The target is an ABM domain-containing protein: MSEQIRLVILITTLPGRGHEQIAAFERLAPTVRAEEGCLRYDLHQVAGDPDRFVLIEQWAGRQALDAHDAAPHMVEADAANKAFRAGPAEVIRLAADPVA

The starting binder is an antibody Fv: VH: QVQLQQWGAGLLKPSETLSLTCAVYGGPFARKAWSWIRQPPGKGLEWIGEINESGWANYNPSLKSRVTMSVDTSKNQFSLKVSSVTAADTAVYFCARRRIYTPNLDVWGKGTTVTVSS VL: QSVLTQPPSASGTPGQRVSISCSGSSSNIGSNFVWWYQQLPGTAPKLLIFGNNERPSGVPDRFSGSKSGTSASLAISGLRSEDEADYYCAAKDNSLNATVFGTGTKVTVL

Predicted starting complex, target first:
Amino acid sequence: MSEQIRLVILITTLPGRGHEQIAAFERLAPTVRAEEGCLRYDLHQVAGDPDRFVLIEQWAGRQALDAHDAAPHMVEADAANKAFRAGPAEVIRLAADPVA
Amino acid sequence: QVQLQQWGAGLLKPSETLSLTCAVYGGPFARKAWSWIRQPPGKGLEWIGEINESGWANYNPSLKSRVTMSVDTSKNQFSLKVSSVTAADTAVYFCARRRIYTPNLDVWGKGTTVTVSS
Amino acid sequence: QSVLTQPPSASGTPGQRVSISCSGSSSNIGSNFVWWYQQLPGTAPKLLIFGNNERPSGVPDRFSGSKSGTSASLAISGLRSEDEADYYCAAKDNSLNATVFGTGTKVTVL
Repeated sequence: MSEQIRLVILITTLPGRGHEQIAAFERLAPTVRAEEGCLRYDLHQVAGDPDRFVLIEQWAGRQALDAHDAAPHMVEADAANKAFRAGPAEVIRLAADPVA
Repeated sequence: QVQLQQWGAGLLKPSETLSLTCAVYGGPFARKAWSWIRQPPGKGLEWIGEINESGWANYNPSLKSRVTMSVDTSKNQFSLKVSSVTAADTAVYFCARRRIYTPNLDVWGKGTTVTVSS
Repeated sequence: QSVLTQPPSASGTPGQRVSISCSGSSSNIGSNFVWWYQQLPGTAPKLLIFGNNERPSGVPDRFSGSKSGTSASLAISGLRSEDEADYYCAAKDNSLNATVFGTGTKVTVL
């Protein structure tokens, strides 16, 4: 099963703490992008709202995403992120291919 | 592999508070949604809610006013309280795991039978 | 709260194919992936199908799932006596922000 997985992750920080999400992403992203099967890992800040973000993820398949989910750097990042996040991220799994 | 062990009081009187605990073994407590589900005798499954290691919870709207969940990360445990119980709360209660990237529950506890006297 | 509707029972003889429907709405099945659980008597549910049609490791390929519109289906081909169990579909419901389960189907092997 090698069908690609596409995720949209909705992130909200505590008021005024969006810069901490950016800094945390900048520290984490090189490691995630080096993971086997990571095809995309990009953070976008919502226009007009410095405390809201969209993370775009794309993975080569289920095995790659499962490894990412269990990775020590992700466990550490989540532990650190709770200091500035307003709640759990919302995870939206997209269909494998975009609408033509 | 990940195992869930659950316990709590099995026999309650109306108006009491149901309290159950689930311990997680053999896998990480972080980056999961820890869930409670119930099944009344001879009936189907009802999702009660979920909580993560940071204590952020989401509850079934139909039960939200009576339900509280909590975590103890030092013990890798999560708990359910249901206040003001009635006979309608009689069920087998399961704890379960959801991975944050999927909406399905993939590991289940064995269940705890809770009976509320009429 | 939304409930996904399933037939209460289905039956077949060994070797036959049995299908179980799951009817929902645009707020659940129409917008989200469907899962299926098998529940043997006296046990907790076990994940049987996820992502509409994917099988976890250890689930035989005679179990298959599909989804169309606001409905889903579980098929069991080559029915065996050990398949006698209750089967539940499930999905996220967006308006409730909650997991909803189907009403359940008891499969009997004749």

Residues are numbered sequentially along each chain, and those without a heavy-chain or light-chain label belong to the target. The site combines a helical surface, running from R62 to K82 and carrying the acidic D66, D69 and D78, with strand residues including L7, V91 and R93, and a loop containing R85, G87 and P88. All structures and outcomes here come from computation, and none has been measured in an experiment.

The first variant, heavy-chain I100→L in CDR-H3, scores above the starting design. Isoleucine only grazes D69 and V91, whereas leucine rests against V91. Moving the branch point away from the backbone may improve the hydrophobic fit, although the whole pose also shifts. This variant becomes the running best.

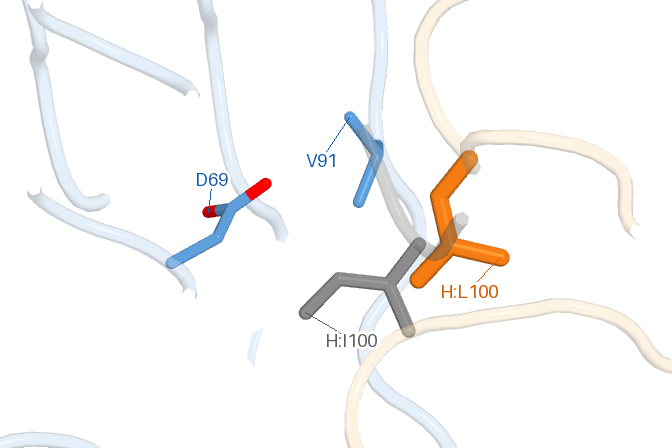
Heavy-chain I100→L near D69 and V91, with the old side chain in gray, the new one in orange and target residues in blue. Here and below, any dashes link polar atoms that lie close in one sampled model; the text counts only contacts that most of the models share.

With heavy-chain W56→G in CDR-H2, computed binding goes down sharply. Tryptophan lies against P88, and with glycine the binder can no longer be placed reliably. The broad ring probably anchors the antibody on the target's loop, and it is retained.

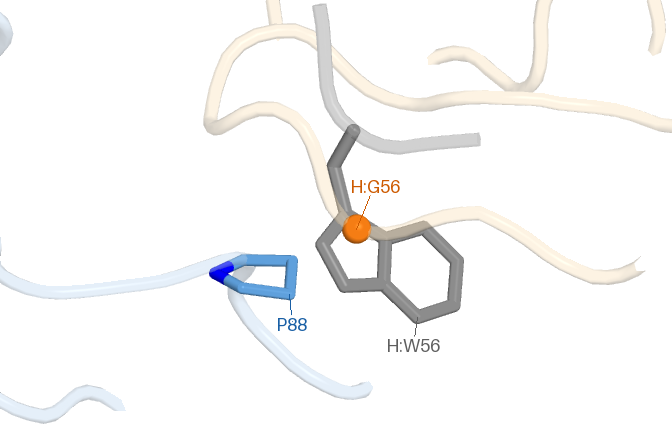
Heavy-chain W56→G beside P88.

Light-chain G51→D in CDR-L2 improves the modelled interface. Glycine has no lasting contact with the target, while aspartate forms a salt bridge with R93. Several heavy-chain contacts rearrange too, but the new charge pair is the likeliest source of the gain. The change is carried forward.

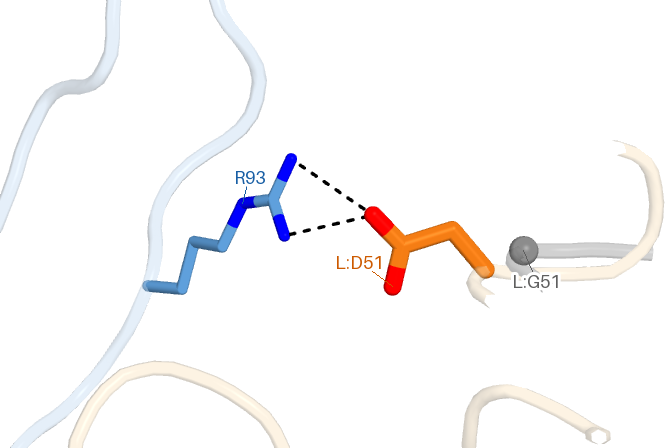
Light-chain G51→D beside R93.

Heavy-chain R31→Q in CDR-H1 scores far below the running best. Arginine touches M74 and forms salt bridges with both D69 and D78. The neutral glutamine makes neither bridge and ends up against A89 in a shifted pose, suggesting that arginine helps position the binder on the helical surface.

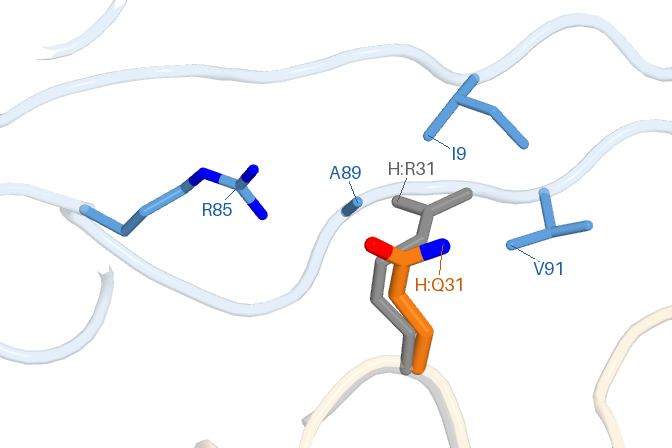
Heavy-chain R31→Q with I9, R85, A89 and V91, the old binder superimposed on the new pose.

Predicted binding is reduced by heavy-chain Y101→L in CDR-H3. Tyrosine contacts I5, L7, R62 and L65 and hydrogen-bonds to D66. In an altered pose, leucine keeps L7 and L65 and meets D69 and V91, but its side chain cannot hydrogen-bond. Hydrophobic contact alone seems to satisfy only part of this mixed polar and nonpolar patch.

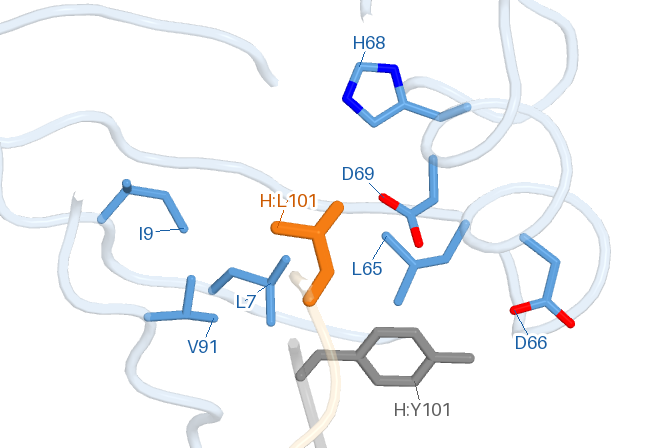
Heavy-chain Y101→L among L7, L65, D66, H68, D69 and V91.

Heavy-chain S54→F in CDR-H2 is far superior by the score. Serine reaches only K82, whereas phenylalanine spreads across D78, A79 and K82. The ring plausibly covers the alanine methyl group and the carbon stems of the two charged residues. Heavy-chain W56 also gains contact with K82, and heavy-chain R31 with V75 and the D69 backbone. The change joins the running best.

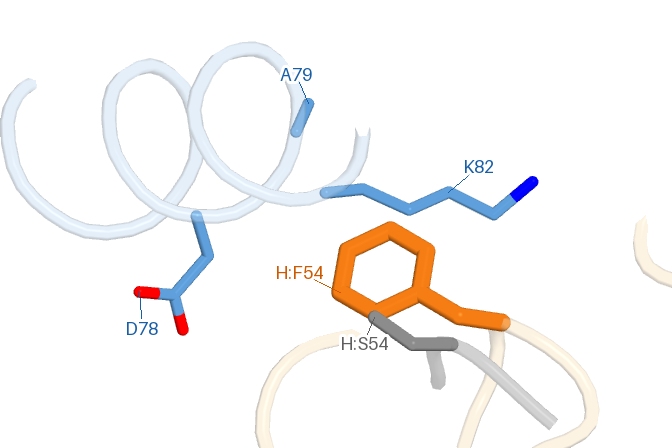
Heavy-chain S54→F against D78, A79 and K82.

The modelled interface deteriorates with heavy-chain R31→Y. Arginine's two salt bridges and its hydrogen bond to the D69 backbone give way to a hydrogen bond with R85 and contact with A89. The pose moves, and heavy-chain F54 leaves D78 and A79. The new contacts apparently do not repay these losses.

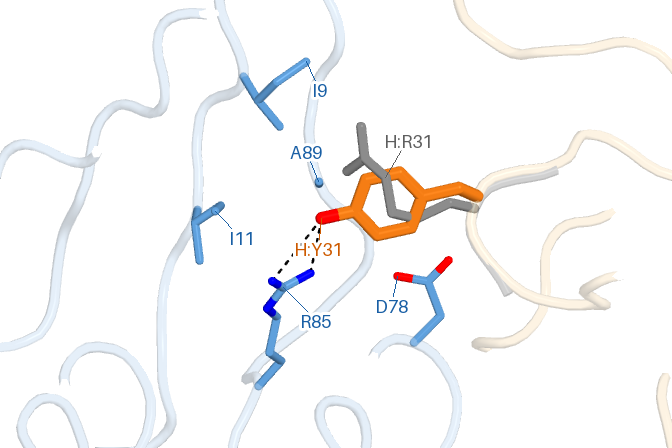
Heavy-chain R31→Y with I9, I11, D78, R85 and A89, the old binder superimposed on the new pose.

Heavy-chain F54→E greatly reduces predicted binding. Of the ring's three partners, glutamate keeps only K82, and it forms no salt bridge there. Lost nonpolar coverage and a negative charge near D78 probably both contribute.

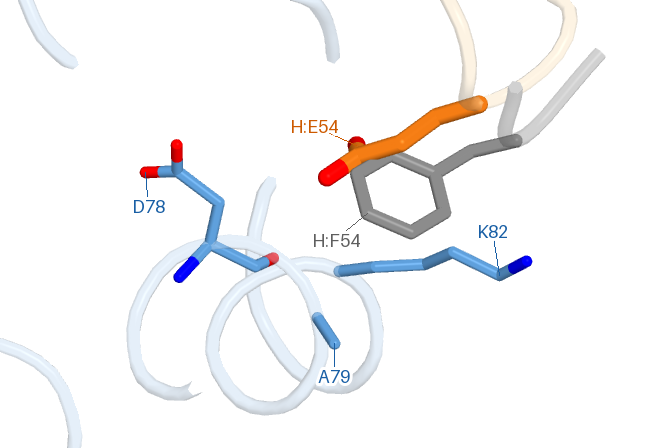
Heavy-chain F54→E beside D78, A79 and K82.

Heavy-chain Y101→A is far inferior by the score. In the running best, tyrosine now contacts L7, L65, H68, D69 and V91, with its hydrogen bond going to H68. Alanine reaches just L7 and L65, presumably leaving much of this space unfilled.

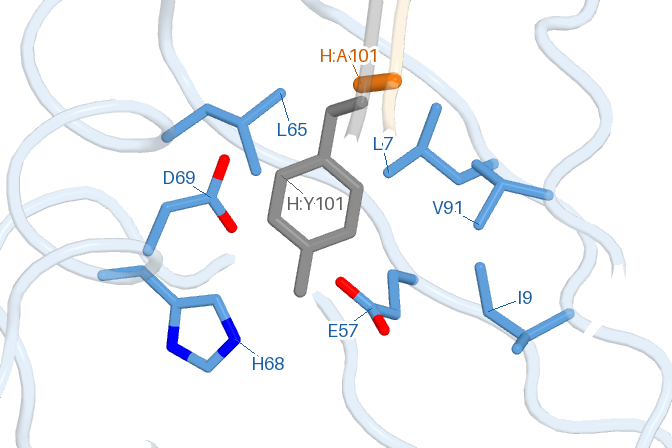
Heavy-chain Y101→A among L7, L65, H68, D69 and V91.

Heavy-chain Y101→R leaves computed binding essentially unchanged. Arginine loses H68 but keeps tyrosine's other four partners and adds salt bridges with E57 and D69. A long side chain with a polar tip thus appears able to stand in for the ring. The running best keeps tyrosine.

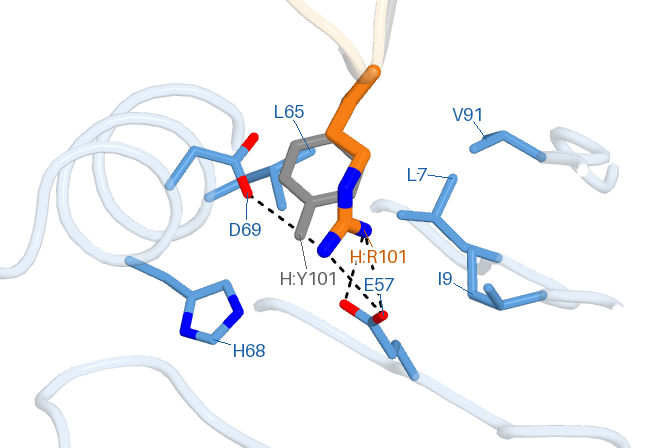
Heavy-chain Y101→R among L7, E57, L65, H68, D69 and V91.

With heavy-chain R31→K, the design scores below the running best. Lysine preserves the positive charge but pairs only with D78, and the pose shifts, taking heavy-chain F54 off D78 and A79. Charge alone seems insufficient: arginine's longer reach and forked guanidinium group can engage two aspartates at once.

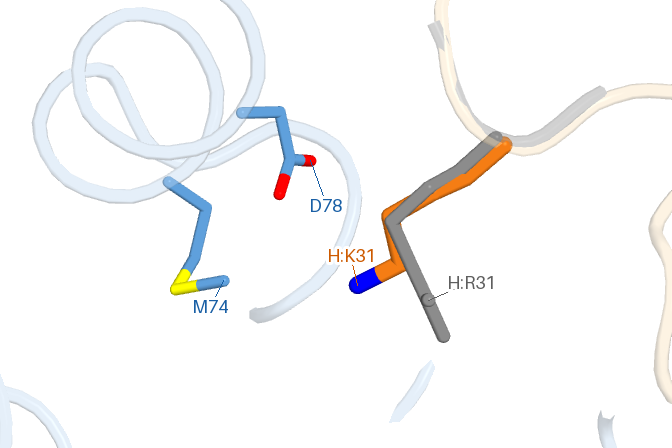
Heavy-chain R31→K with M74 and D78, the old binder superimposed on the new pose.

Computed binding goes down with heavy-chain L100→F. In the running best, leucine now only brushes D69, D78 and V91, while phenylalanine presses against A89 and V91. The neighbouring heavy-chain Y101 loses V91 and gains a hydrogen bond to E57. The larger ring may crowd its neighbour, so extra contact at one position need not help the whole.

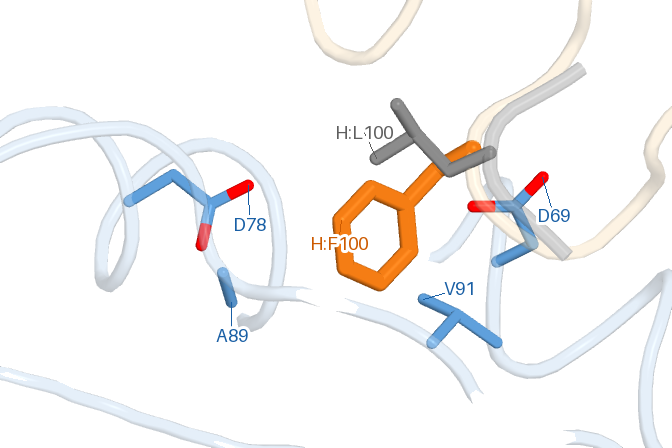
Heavy-chain L100→F near D69, D78, A89 and V91.

Heavy-chain F54→Y makes the modelled interface deteriorate markedly. Tyrosine retains all three of phenylalanine's partners and adds hydrogen bonds to the backbone of D78 and A79, while heavy-chain W56 loses K82. These contacts do not readily explain so large a drop, though stripping water from the hydroxyl may carry a cost.

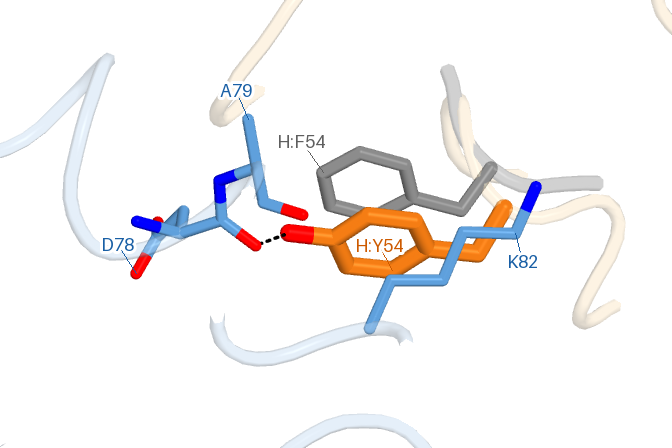
Heavy-chain F54→Y against D78, A79 and K82.

Heavy-chain R99→G in CDR-H3 scores about level with the running best. The salt bridge to D66 disappears and heavy-chain Y101 loses H68, while heavy-chain K32 gains a salt bridge with D69. Either the lost contacts contribute little or the new one offsets them. The change is not carried forward.

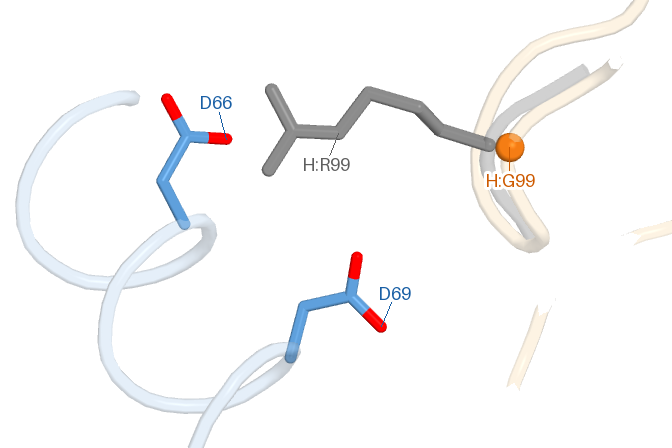
Heavy-chain R99→G near D66 and D69.

Predicted binding is strongly reduced by heavy-chain R31→H. Histidine preserves the contacts with M74, V75 and the D69 backbone, and hydrogen-bonds to D78. Being mostly neutral, however, it replaces neither salt bridge. That probably matters, but it does not explain why histidine fares worse than tyrosine, which also lacks both.

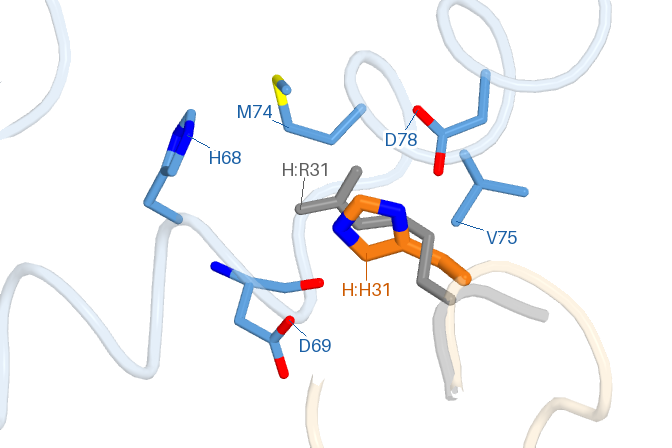
Heavy-chain R31→H among H68, D69, M74, V75 and D78.

Heavy-chain R31→V is inferior by the score. In place of arginine's network, the short, nonpolar valine makes only glancing contact with D78. The pose shifts, and heavy-chain F54 again loses D78 and A79. No replacement at this position bridges both aspartates, which is the likeliest common reason for their deficits.

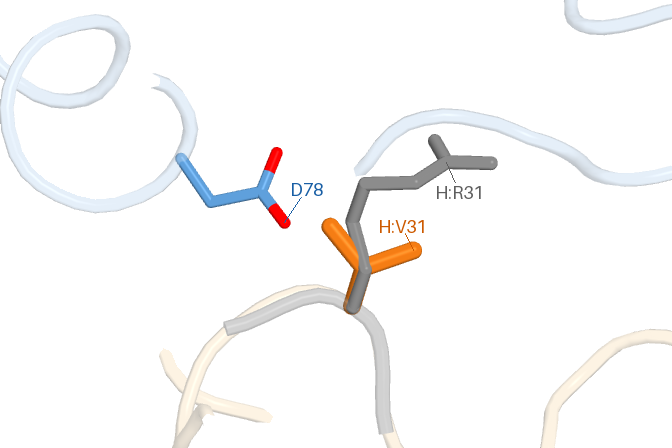
Heavy-chain R31→V with D78, the old binder superimposed on the new pose.

With heavy-chain T102→Y in CDR-H3, computed binding goes up. Threonine has no consistent partner on the target, whereas tyrosine lies against R62 and hydrogen-bonds to D66. Its greater reach appears to extend the interface while leaving the main contacts intact. The change is kept.

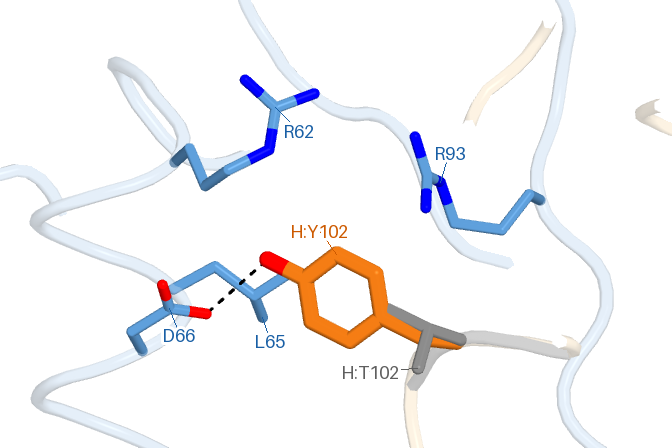
Heavy-chain T102→Y with R62, L65, D66 and R93.

The best design overall combines heavy-chain S54→F, I100→L and T102→Y with light-chain G51→D. It scores far above the start, and its interface is predicted with confidence.

Its sequence is: VH: QVQLQQWGAGLLKPSETLSLTCAVYGGPFARKAWSWIRQPPGKGLEWIGEINEFGWANYNPSLKSRVTMSVDTSKNQFSLKVSSVTAADTAVYFCARRRLYYPNLDVWGKGTTVTVSS VL: QSVLTQPPSASGTPGQRVSISCSGSSSNIGSNFVWWYQQLPGTAPKLLIFDNNERPSGVPDRFSGSKSGTSASLAISGLRSEDEADYYCAAKDNSLNATVFGTGTKVTVL

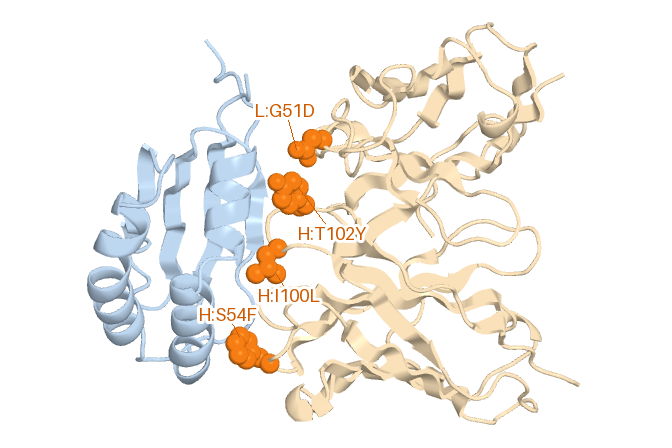
The final complex, with the target in pale blue, the binder in pale orange and side chains that differ from the start as orange spheres.

The predictions favor an interface carried by four large side chains. Heavy-chain R31 bridges D69 and D78, heavy-chain F54 lays a nonpolar ring across D78, A79 and K82, and heavy-chain W56 covers K82 and the loop around P88. Heavy-chain position 101 needs bulk with a polar tip, either tyrosine or arginine, to fill the space by L7, L65 and V91. Around this core, the predictions prefer leucine at heavy-chain 100, tyrosine at heavy-chain 102 to reach R62 and D66, and aspartate at light-chain 51, which pairs with both R62 and R93 in the final model. Heavy-chain 99 tolerates glycine.

They argue against replacing heavy-chain R31, even with lysine, removing the ring at heavy-chain 56, shrinking heavy-chain 101, enlarging heavy-chain 100 to phenylalanine, or placing an acid or a hydroxyl at heavy-chain 54.